Substitutions in a 73-residue minibinder against a PemK/MazF family toxin

The target is a type II toxin-antitoxin system PemK/MazF family toxin from Ferroplasma acidiphilum.

Target sequence: MPESGDVILTRVRFADGSGSKIRPALVLFEELGNVVIAGITTNLRMKGIYISTSEGVPQDSVIKLNYIFTITNDTILKTVFRLSKEKRQLVLKELKEKLEMLDL

Starting binder, the first working design: EEDYFDEEEKIGLKYMWKYWDWVDNNSNFTASSFMEILKENLSPEEYKKVKKGLKAFYKAILGLSPEEEEEEQ

Folding the sequences together gives this model.
């Protein structure tokens, strides 16, 4: 089972339904077989939480906390590494700040 | 825990990580055009190493059997 903070490789479907591609993502949490993830990109101009190569990614990347969706465990192919405790805490802080918008 | 991939697989991971970025930024990008770019920018020996790394990487993440490989042709 994936753990919160795992950086994984997973299949995701093309929007047009023509097939699927393999993408990196961050596991946020799992519940009842549903795995909630945030997308990862190497486009450093995108807003998000930056990950450097010293942290385990093959190339500097950005965690997109505005690109969150749910997958099932069977689409997960493999774990690349797990974020440090410090980076996991930063992700949590940023998500909490976004969720505070519900209280506005 | 620290090493989910062996060294050959890590070579493949590095180049596939770049491929994912190129797909996001270029709708005309294909796997064959990716391999051609690598061939143009790497020495013949580096290209052989990367090609082996990509094969090892895909085997590690997909767990392909001979039967499954035939179906993907």
């Amino acid at each position: 089972m994936p753990e919160s903070g795992d950086v994984i490789l997973t299949r995701v479907r093309f929007a047009d339904g023509s097939g699927s591609k393999i993408r990196p993502a961050l596991v946020l949490f799992e519940e009842l077989g549903n795995v909630v993830i945030a997308g990862i990109t190497t486009n450093l101009r995108m807003k998000g939480i930056y990950i450097s190569t010293s942290e385990g990614v093959p190339q500097d990347s950005v965690i997109k906390l505005n690109y969150i969706f749910t997958i099932t465990n069977d689409t997960i192919l493999k774990t690349v590494f797990r974020l440090s405790k410090e980076k996991r805490q930063l992700v949590l802080k940023e998500l909490k700040e976004k969720l505070e918008m519900l209280d506005l | 825990e620290e090493d989910y991939f062996d060294e050959e697989e890590k070579i493949g991971l590095k180049y596939m990580w770049k491929y994912w970025d190129w797909v996001d930024n270029n709708s005309n990008f294909t796997a064959s055009s990716f391999m051609e770019i690598l061939k143009e920018n790497l020495s013949p020996e580096e290209y052989k190493k990367v090609k082996k790394g990509l094969k090892a990487f895909y085997k590690a993440i997909l767990g392909l059997s001979p039967e499954e490989e035939e179906e993907e042709q």

Every structure and every outcome below is computed; nobody has measured binding here, so "better" and "worse" describe predictions only.

1. The first mutant carries W20M and E72L. W20 sits on helix 1 of the binder, packing against the target's L9, I22 and P24; its side chain hydrogen-bonds to the backbone of I22, and its own backbone hydrogen-bonds to R23. E72, in the C-terminal loop, has no lasting contact with the target. The binder with W20M and E72L should bind the target far more avidly than the starting design, so both substitutions are carried forward. M20 keeps the backbone hydrogen bond to the target's R23 and packs against R23, P24 and T41, while the binder's M16 now reaches L9. A plausible reason is that the slimmer methionine leaves room for that neighbor, though L72 came along too.

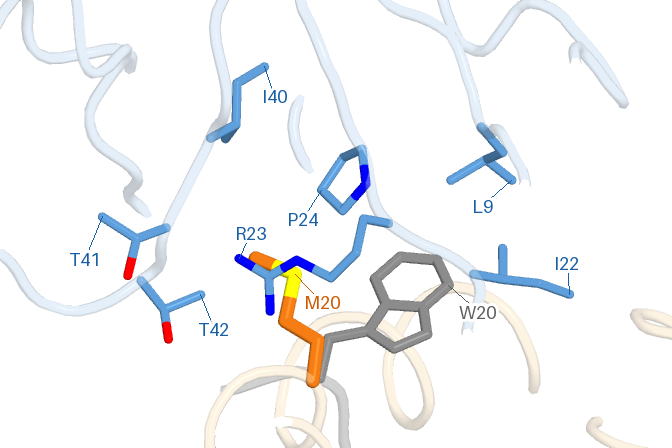
Close-up of W20M with the target's L9, I22, R23, P24 and T41 among the residues drawn; the old side chain is gray, the new one orange and the target's residues blue. Here and below, any dashes link polar atoms that lie close in one sampled model; the description keeps to bonds found in a majority of the models.

2. Next come F5Y and D24E. F5, in the N-terminal loop, packs against the target's K78 and V80. D24, on helix 1, forms salt bridges with the target's K21 and R23. Assessed F5Y with D24E; the binder is predicted to underperform the working design by a wide margin, and neither substitution is kept. The model no longer places this interface with confidence, so there are no new contacts to read. Tyrosine adds a polar hydroxyl and glutamate is one carbon longer than aspartate; either change may fit poorly, and the pair can't be separated.

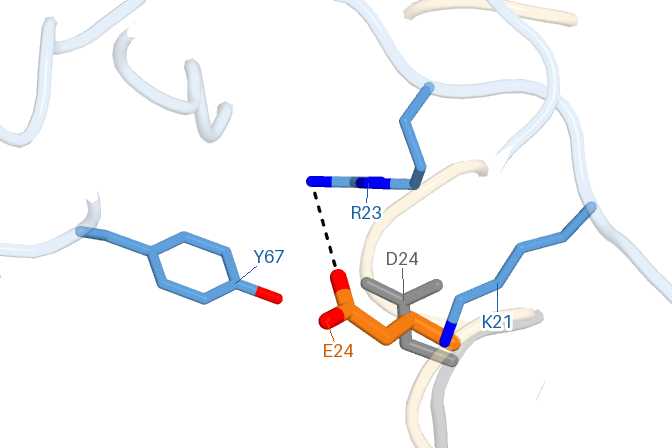
Close-up of D24E with the target's K21, R23 and Y67.

3. This mutant has D21K and I61V. D21, on helix 1, forms a salt bridge with the target's R23 and hydrogen-bonds to T41 and T42, including the backbone of T42. I61, on helix 3, packs against the target's I22, L77 and K78. Here's what D21K and I61V are predicted to do to this binder: they lower affinity, and the working design stays as it was. K21 has only a marginal contact with the target's T42, V61 keeps only L77, and M20 loses its backbone hydrogen bond to R23. Swapping a negative charge for a positive one near the target's R23 is a likely cost, but the smaller V61 may share the blame.

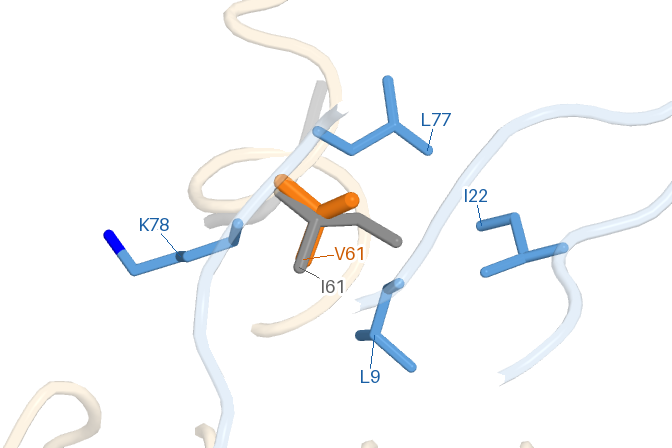
Close-up of I61V with the target's L9, I22, L77 and K78.

4. D21N and L72Q are tested together. D21 still has the salt bridge and hydrogen bonds just described, and L72 has no lasting contact with the target. The binder with D21N and L72Q should bind the target less avidly than the working design, which therefore doesn't change. N21 keeps hydrogen bonds to the target's T41 and T42 but, being neutral, has no salt bridge with R23. W17 picks up packing against L9, which evidently doesn't compensate in the model. The lost charge pairing is the likeliest explanation, since position 72 touches nothing before or after.

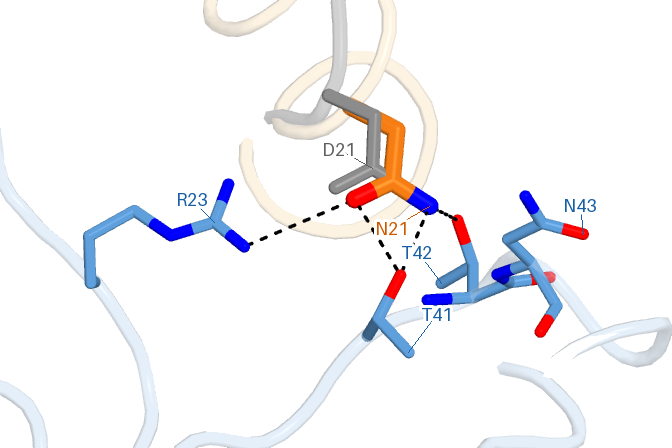
Close-up of D21N with the target's R23, T41, T42 and N43.

5. Three substitutions this time: F5E, V23I and I61Q. F5 packs against the target's K78 and V80, V23 on helix 1 only grazes K21, and I61 packs against I22, L77 and K78. Assessed F5E, V23I and I61Q; the binder is predicted to fall far short of the working design, and all three are dropped. No reliable pose emerges, so the new side chains can't be assigned contacts. Two of the three changes put polar groups where greasy ones had packed, which probably hurts, but the mutant doesn't show how much each contributes.

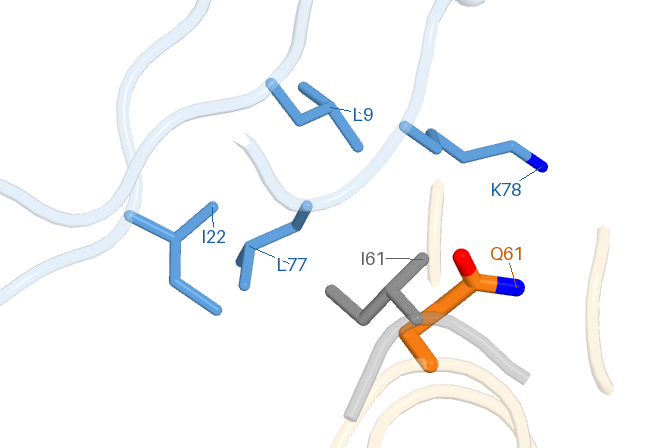
Close-up of I61Q with the target's L9, I22, L77 and K78.

6. D21Y, D24E and I61F come next. D21 and D24 are the two helix 1 acids: D21 pairs with the target's R23 and hydrogen-bonds to T41 and T42, while D24 pairs with K21 and R23. I61 packs against I22, L77 and K78 from helix 3. Here's what D21Y, D24E and I61F are predicted to do to this binder: they lower affinity sharply, so the working design is untouched. The modelled interface is too uncertain to read contacts from. D21Y removes a negative charge facing basic residues, and I61F is bulkier; both are reasonable suspects, with D24E present as well.

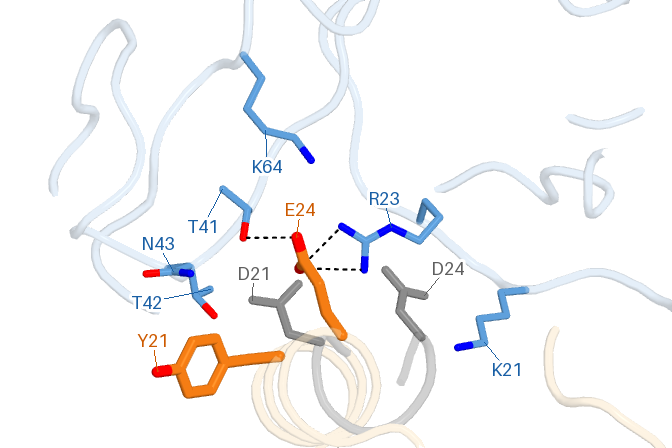
Close-up of D21Y and D24E with the target's K21, R23, T41, T42, N43 and K64.

7. This mutant pairs Y4W with F57Y. Y4, in the N-terminal loop, packs against the target's T79 and V80, and its backbone hydrogen-bonds to K78. F57, on helix 3, packs against L9. The binder with Y4W and F57Y should bind the target much less avidly than the working design, and neither substitution goes forward. Again there is no trustworthy interface to inspect. One possible reason is that Y57 brings a polar hydroxyl up to greasy L9, but the larger W4 could equally be at fault.

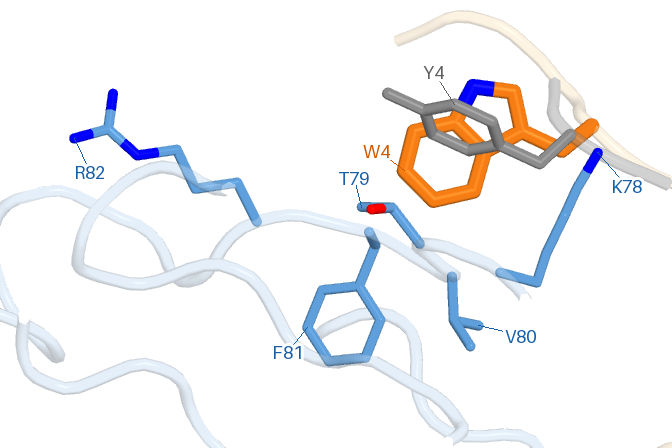
Close-up of Y4W with the target's K78, T79, V80, F81 and R82.

8. V23A and L62R are next. V23 only grazes the target's K21, and L62, on helix 3, packs against L77. Assessed V23A with L62R; the binder is predicted to perform about like the working design, which is retained. Neither A23 nor R62 makes a lasting contact. D21 gains packing against the target's T42 but loses its salt bridge with R23, M20 loses its backbone hydrogen bond to R23, and I61 comes away from I22. Those losses would suggest a weaker binder, so the contacts don't explain the near tie.

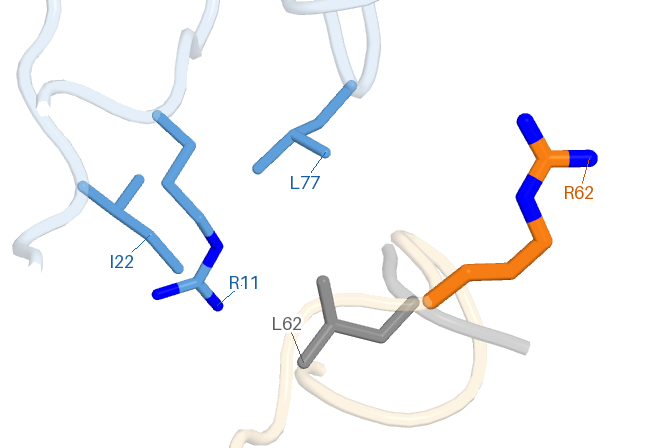
Close-up of L62R with the target's R11, I22 and L77.

9. Now F5L and A60L. F5 packs against the target's K78 and V80; A60, on helix 3, has only slight contact with K78. Here's what F5L and A60L are predicted to do to this binder: they lower affinity by a large amount, and the working design stands. L5 and L60 both pack against K78, Y4 reaches F81, L13 reaches V80 and K14 reaches P58. In exchange, L5 and W17 lose V80, M20 loses T41 and I61 loses K78. Losing the aromatic ring at position 5 may matter, but this contact list alone doesn't account for so large a drop.

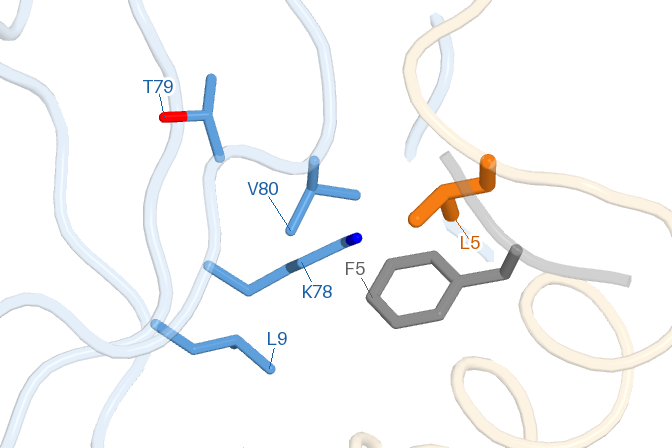
Close-up of F5L with the target's L9, K78, T79 and V80.

10. This one combines Y4Q, D21W and L72E. Y4 packs against the target's T79 and V80 with a backbone hydrogen bond to K78, D21 pairs with R23 and hydrogen-bonds to T41 and T42, and L72 touches nothing. The binder with Y4Q, D21W and L72E should bind the target less avidly than the working design, so none of the three is adopted. Q4 has only weak contact with K78, T79 and V80, and W21 with T42 and N43. W17 also loses V80, and M20 its backbone hydrogen bond to R23. The loss of an aromatic ring at 4 and a charge at 21 both look costly.

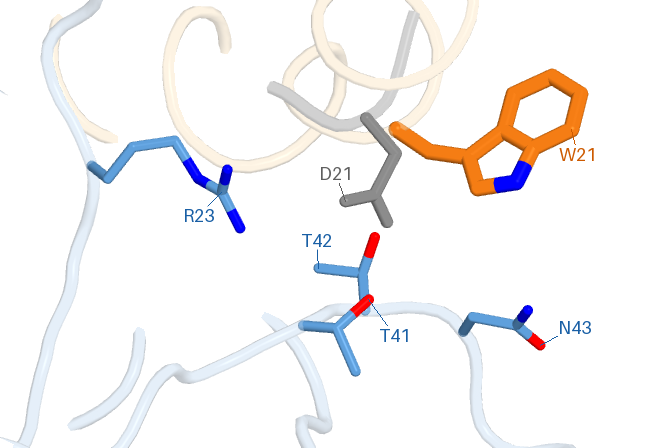
Close-up of D21W with the target's R23, T41, T42 and N43.

11. W17N and K18Y are neighbors on helix 1. W17 packs against the target's P24, V57, P58 and V80 and hydrogen-bonds to S61, while K18 only brushes T42 and Q59. Assessed W17N with K18Y; the binder is predicted to do far worse than the working design, and both substitutions are discarded. The mutant has no dependable pose. Asparagine is small and polar, so it probably can't replace the broad greasy surface of W17, though K18Y isn't ruled out as a contributor.

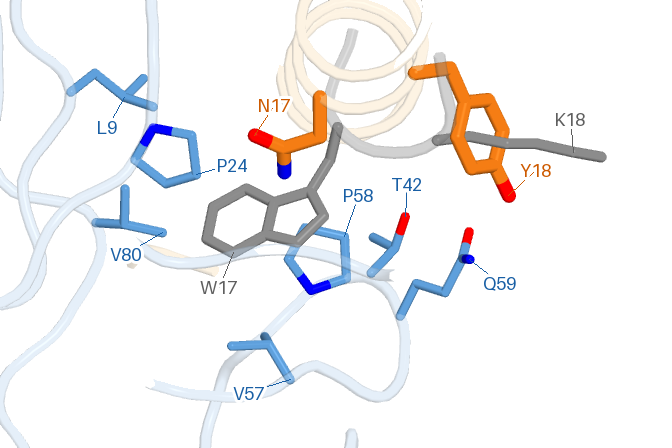
Close-up of W17N and K18Y, with the mutant laid onto the earlier design's pose, and the target's L9, P24, T42, V57, P58, Q59 and V80.

12. Here the substitutions are M16F and L64T. M16, on helix 1, packs against the target's L9. L64 is in a loop and makes no lasting contact. Here's what M16F and L64T are predicted to do to this binder: they raise affinity, and both join the working design. F16 packs against I22 as well as L9, and T64 still touches nothing. There are losses elsewhere: M20 gives up its backbone hydrogen bond to R23 and its packing against T41, and D24 drops its salt bridge with the target's K21. The larger aromatic side chain at 16 covering more greasy surface is the likely gain.

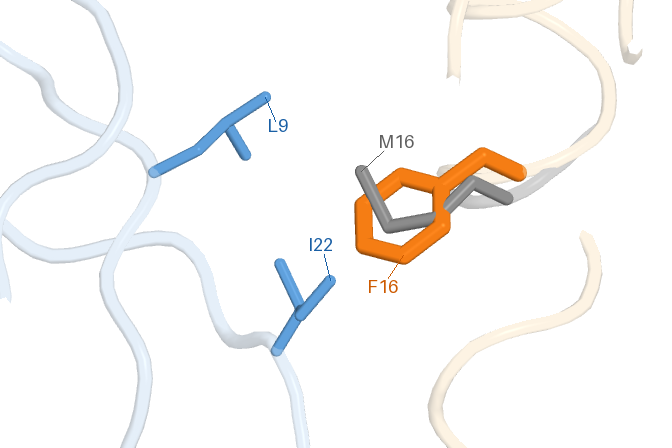
Close-up of M16F with the target's L9 and I22.

13. K14L, D21K and F29I go in together. K14, on helix 1, only grazes the target's P58. D21 pairs with R23 and hydrogen-bonds to T41 and T42, and F29, in a loop, has no lasting contact. The binder with K14L, D21K and F29I should bind the target more avidly than the working design, so all three are carried forward. L14 packs against P58, K21 packs against T42, and I29 still touches nothing. W17 gains Q59, while D24 picks up hydrogen bonds to T41 and the backbone of T42. F5 loses V80, F16 loses L9 and M20 loses R23. D24 taking over polar contacts from position 21 may be why D21K is tolerated here, in different company from mutant 3.

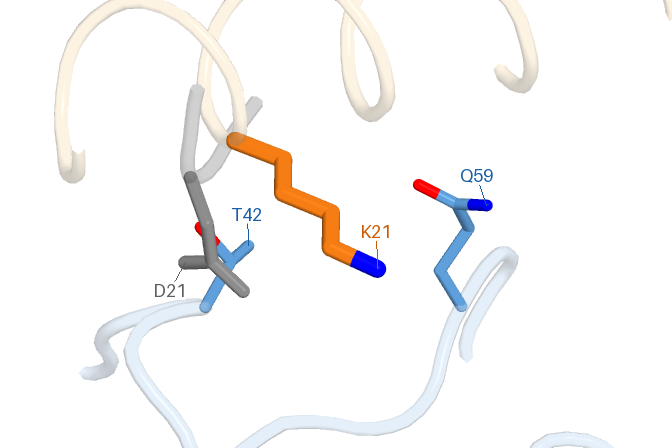
Close-up of D21K, with the old binder laid onto the new pose, and the target's T42 and Q59.

14. Y19F and I61V follow. Y19, on helix 1, has no lasting contact with the target, and I61 now packs against L77 and K78. Assessed Y19F with I61V; the binder is predicted to underperform the working design, which stays put. F19 still touches nothing, V61 keeps both L77 and K78, and L62 even gains I22. The contact list therefore doesn't explain the drop; valine's smaller size, filling less space, is only a possibility.

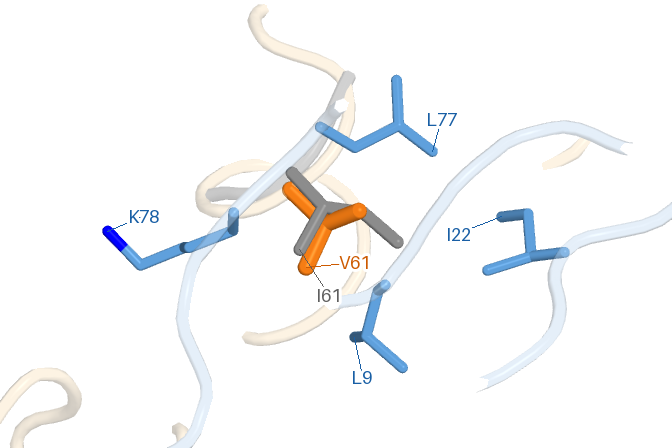
Close-up of I61V with the target's L9, I22, L77 and K78.

15. A60N and I61V sit side by side on helix 3. A60 just grazes the target's K78, and I61 packs against L77 and K78. Here's what A60N and I61V are predicted to do to this binder: they lower affinity, so neither is kept. N60 has no lasting contact, V61 holds K78 but not L77, and Y4 loses T79 and F81. F16 and W17 gain L9, and K18 gains Q59. The shorter valine losing greasy L77 is a sensible partial reason, with A60N as a possible second one.

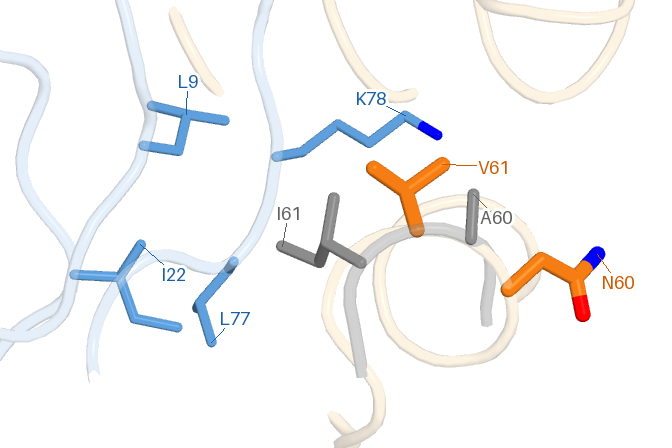
Close-up of I61V and A60N with the target's L9, I22, L77 and K78.

16. This mutant makes the same change twice, F5I and F16I. F5 packs against the target's K78, and F16 against I22. The binder with F5I and F16I should bind the target far less avidly than the working design, and both phenylalanines stay. The predicted pose is too unsure to give contacts. Isoleucine is still greasy but lacks the aromatic ring, so greasiness alone may not be enough at one or both positions.

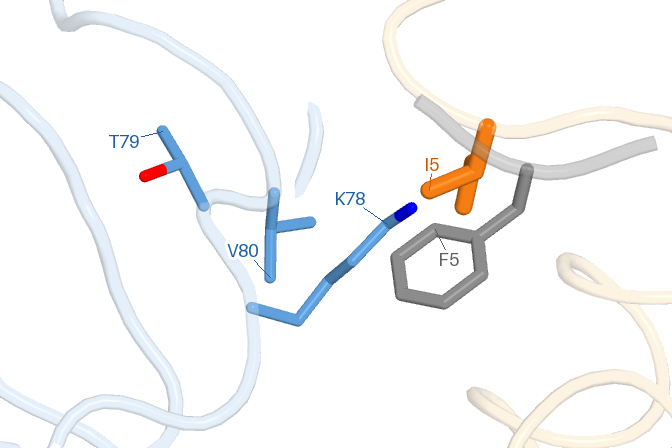
Close-up of F5I with the target's K78, T79 and V80.

17. F5I returns, now with L13Y and K18G. F5 packs against the target's K78, L13 on helix 1 packs against P58 and V80, and K18 has slight contact with Q59. Assessed F5I, L13Y and K18G; the binder is predicted to do far worse than the working design, which remains unchanged. No contacts can be assigned with confidence. Glycine tends to loosen helices, which may contribute at 18, but the three effects can't be told apart.

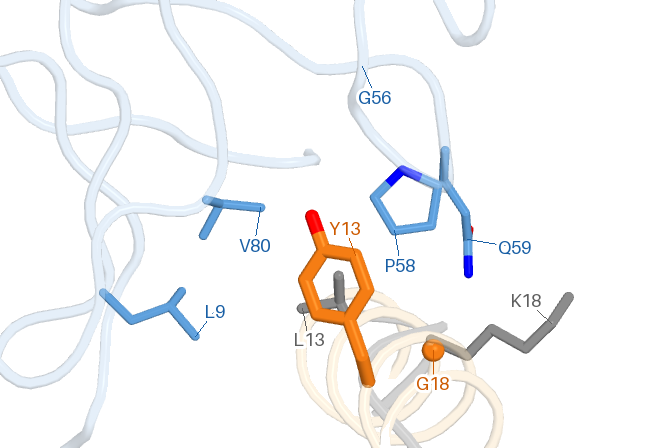
Close-up of L13Y and K18G with the target's L9, G56, P58, Q59 and V80.

The best design overall is therefore the one reached at mutant 13, carrying W20M, E72L, M16F, L64T, K14L, D21K and F29I, and predicted to be far better than the start: EEDYFDEEEKIGLLYFWKYMKWVDNNSNITASSFMEILKENLSPEEYKKVKKGLKAFYKAILGTSPEEEEELQ

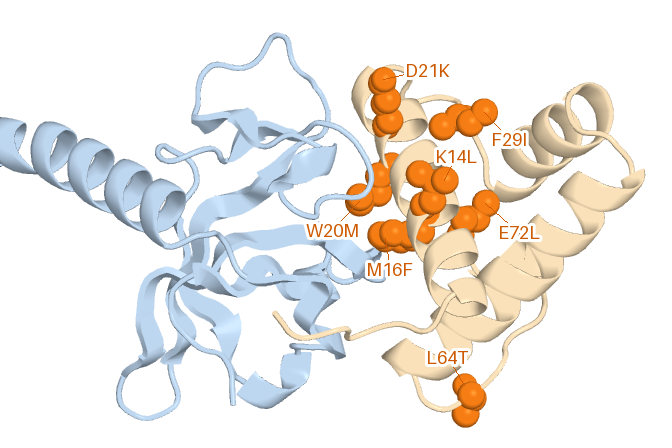
The whole final complex, with the target in pale blue, the binder in pale orange and the side chains that differ from the start as orange spheres.

So what does this target want from a binder? The predictions favor a mostly greasy, partly aromatic face with an acid at one edge. On helix 1, W17 covers the target's P24, V57 and P58, and L13 and L14 add to the packing on P58; keep these large and nonpolar. Position 16 favors phenylalanine over methionine, and position 20 methionine over tryptophan, although each swap was tested with a partner that touches nothing.

In the N-terminal loop, keep Y4 and F5. Tyrosine, glutamate, leucine and isoleucine at position 5 all appear in mutants predicted to be far worse, always with other changes. On helix 3, keep F57 against L9 and I61 against L77 and K78: valine, glutamine and phenylalanine at 61 all sit in weaker mutants, again never alone. Position 62 looks more forgiving, since L62R with V23A came out about even.

Keep D24 as aspartate, facing the target's R23 and T41/T42; glutamate there appears only in much weaker mutants. Position 21 depends on context: asparagine, tyrosine and tryptophan accompany losses, while lysine accompanies a loss in one background and a gain in another. Above all, avoid polar replacements in the greasy patch, and don't assume that one greasy side chain can stand in for another.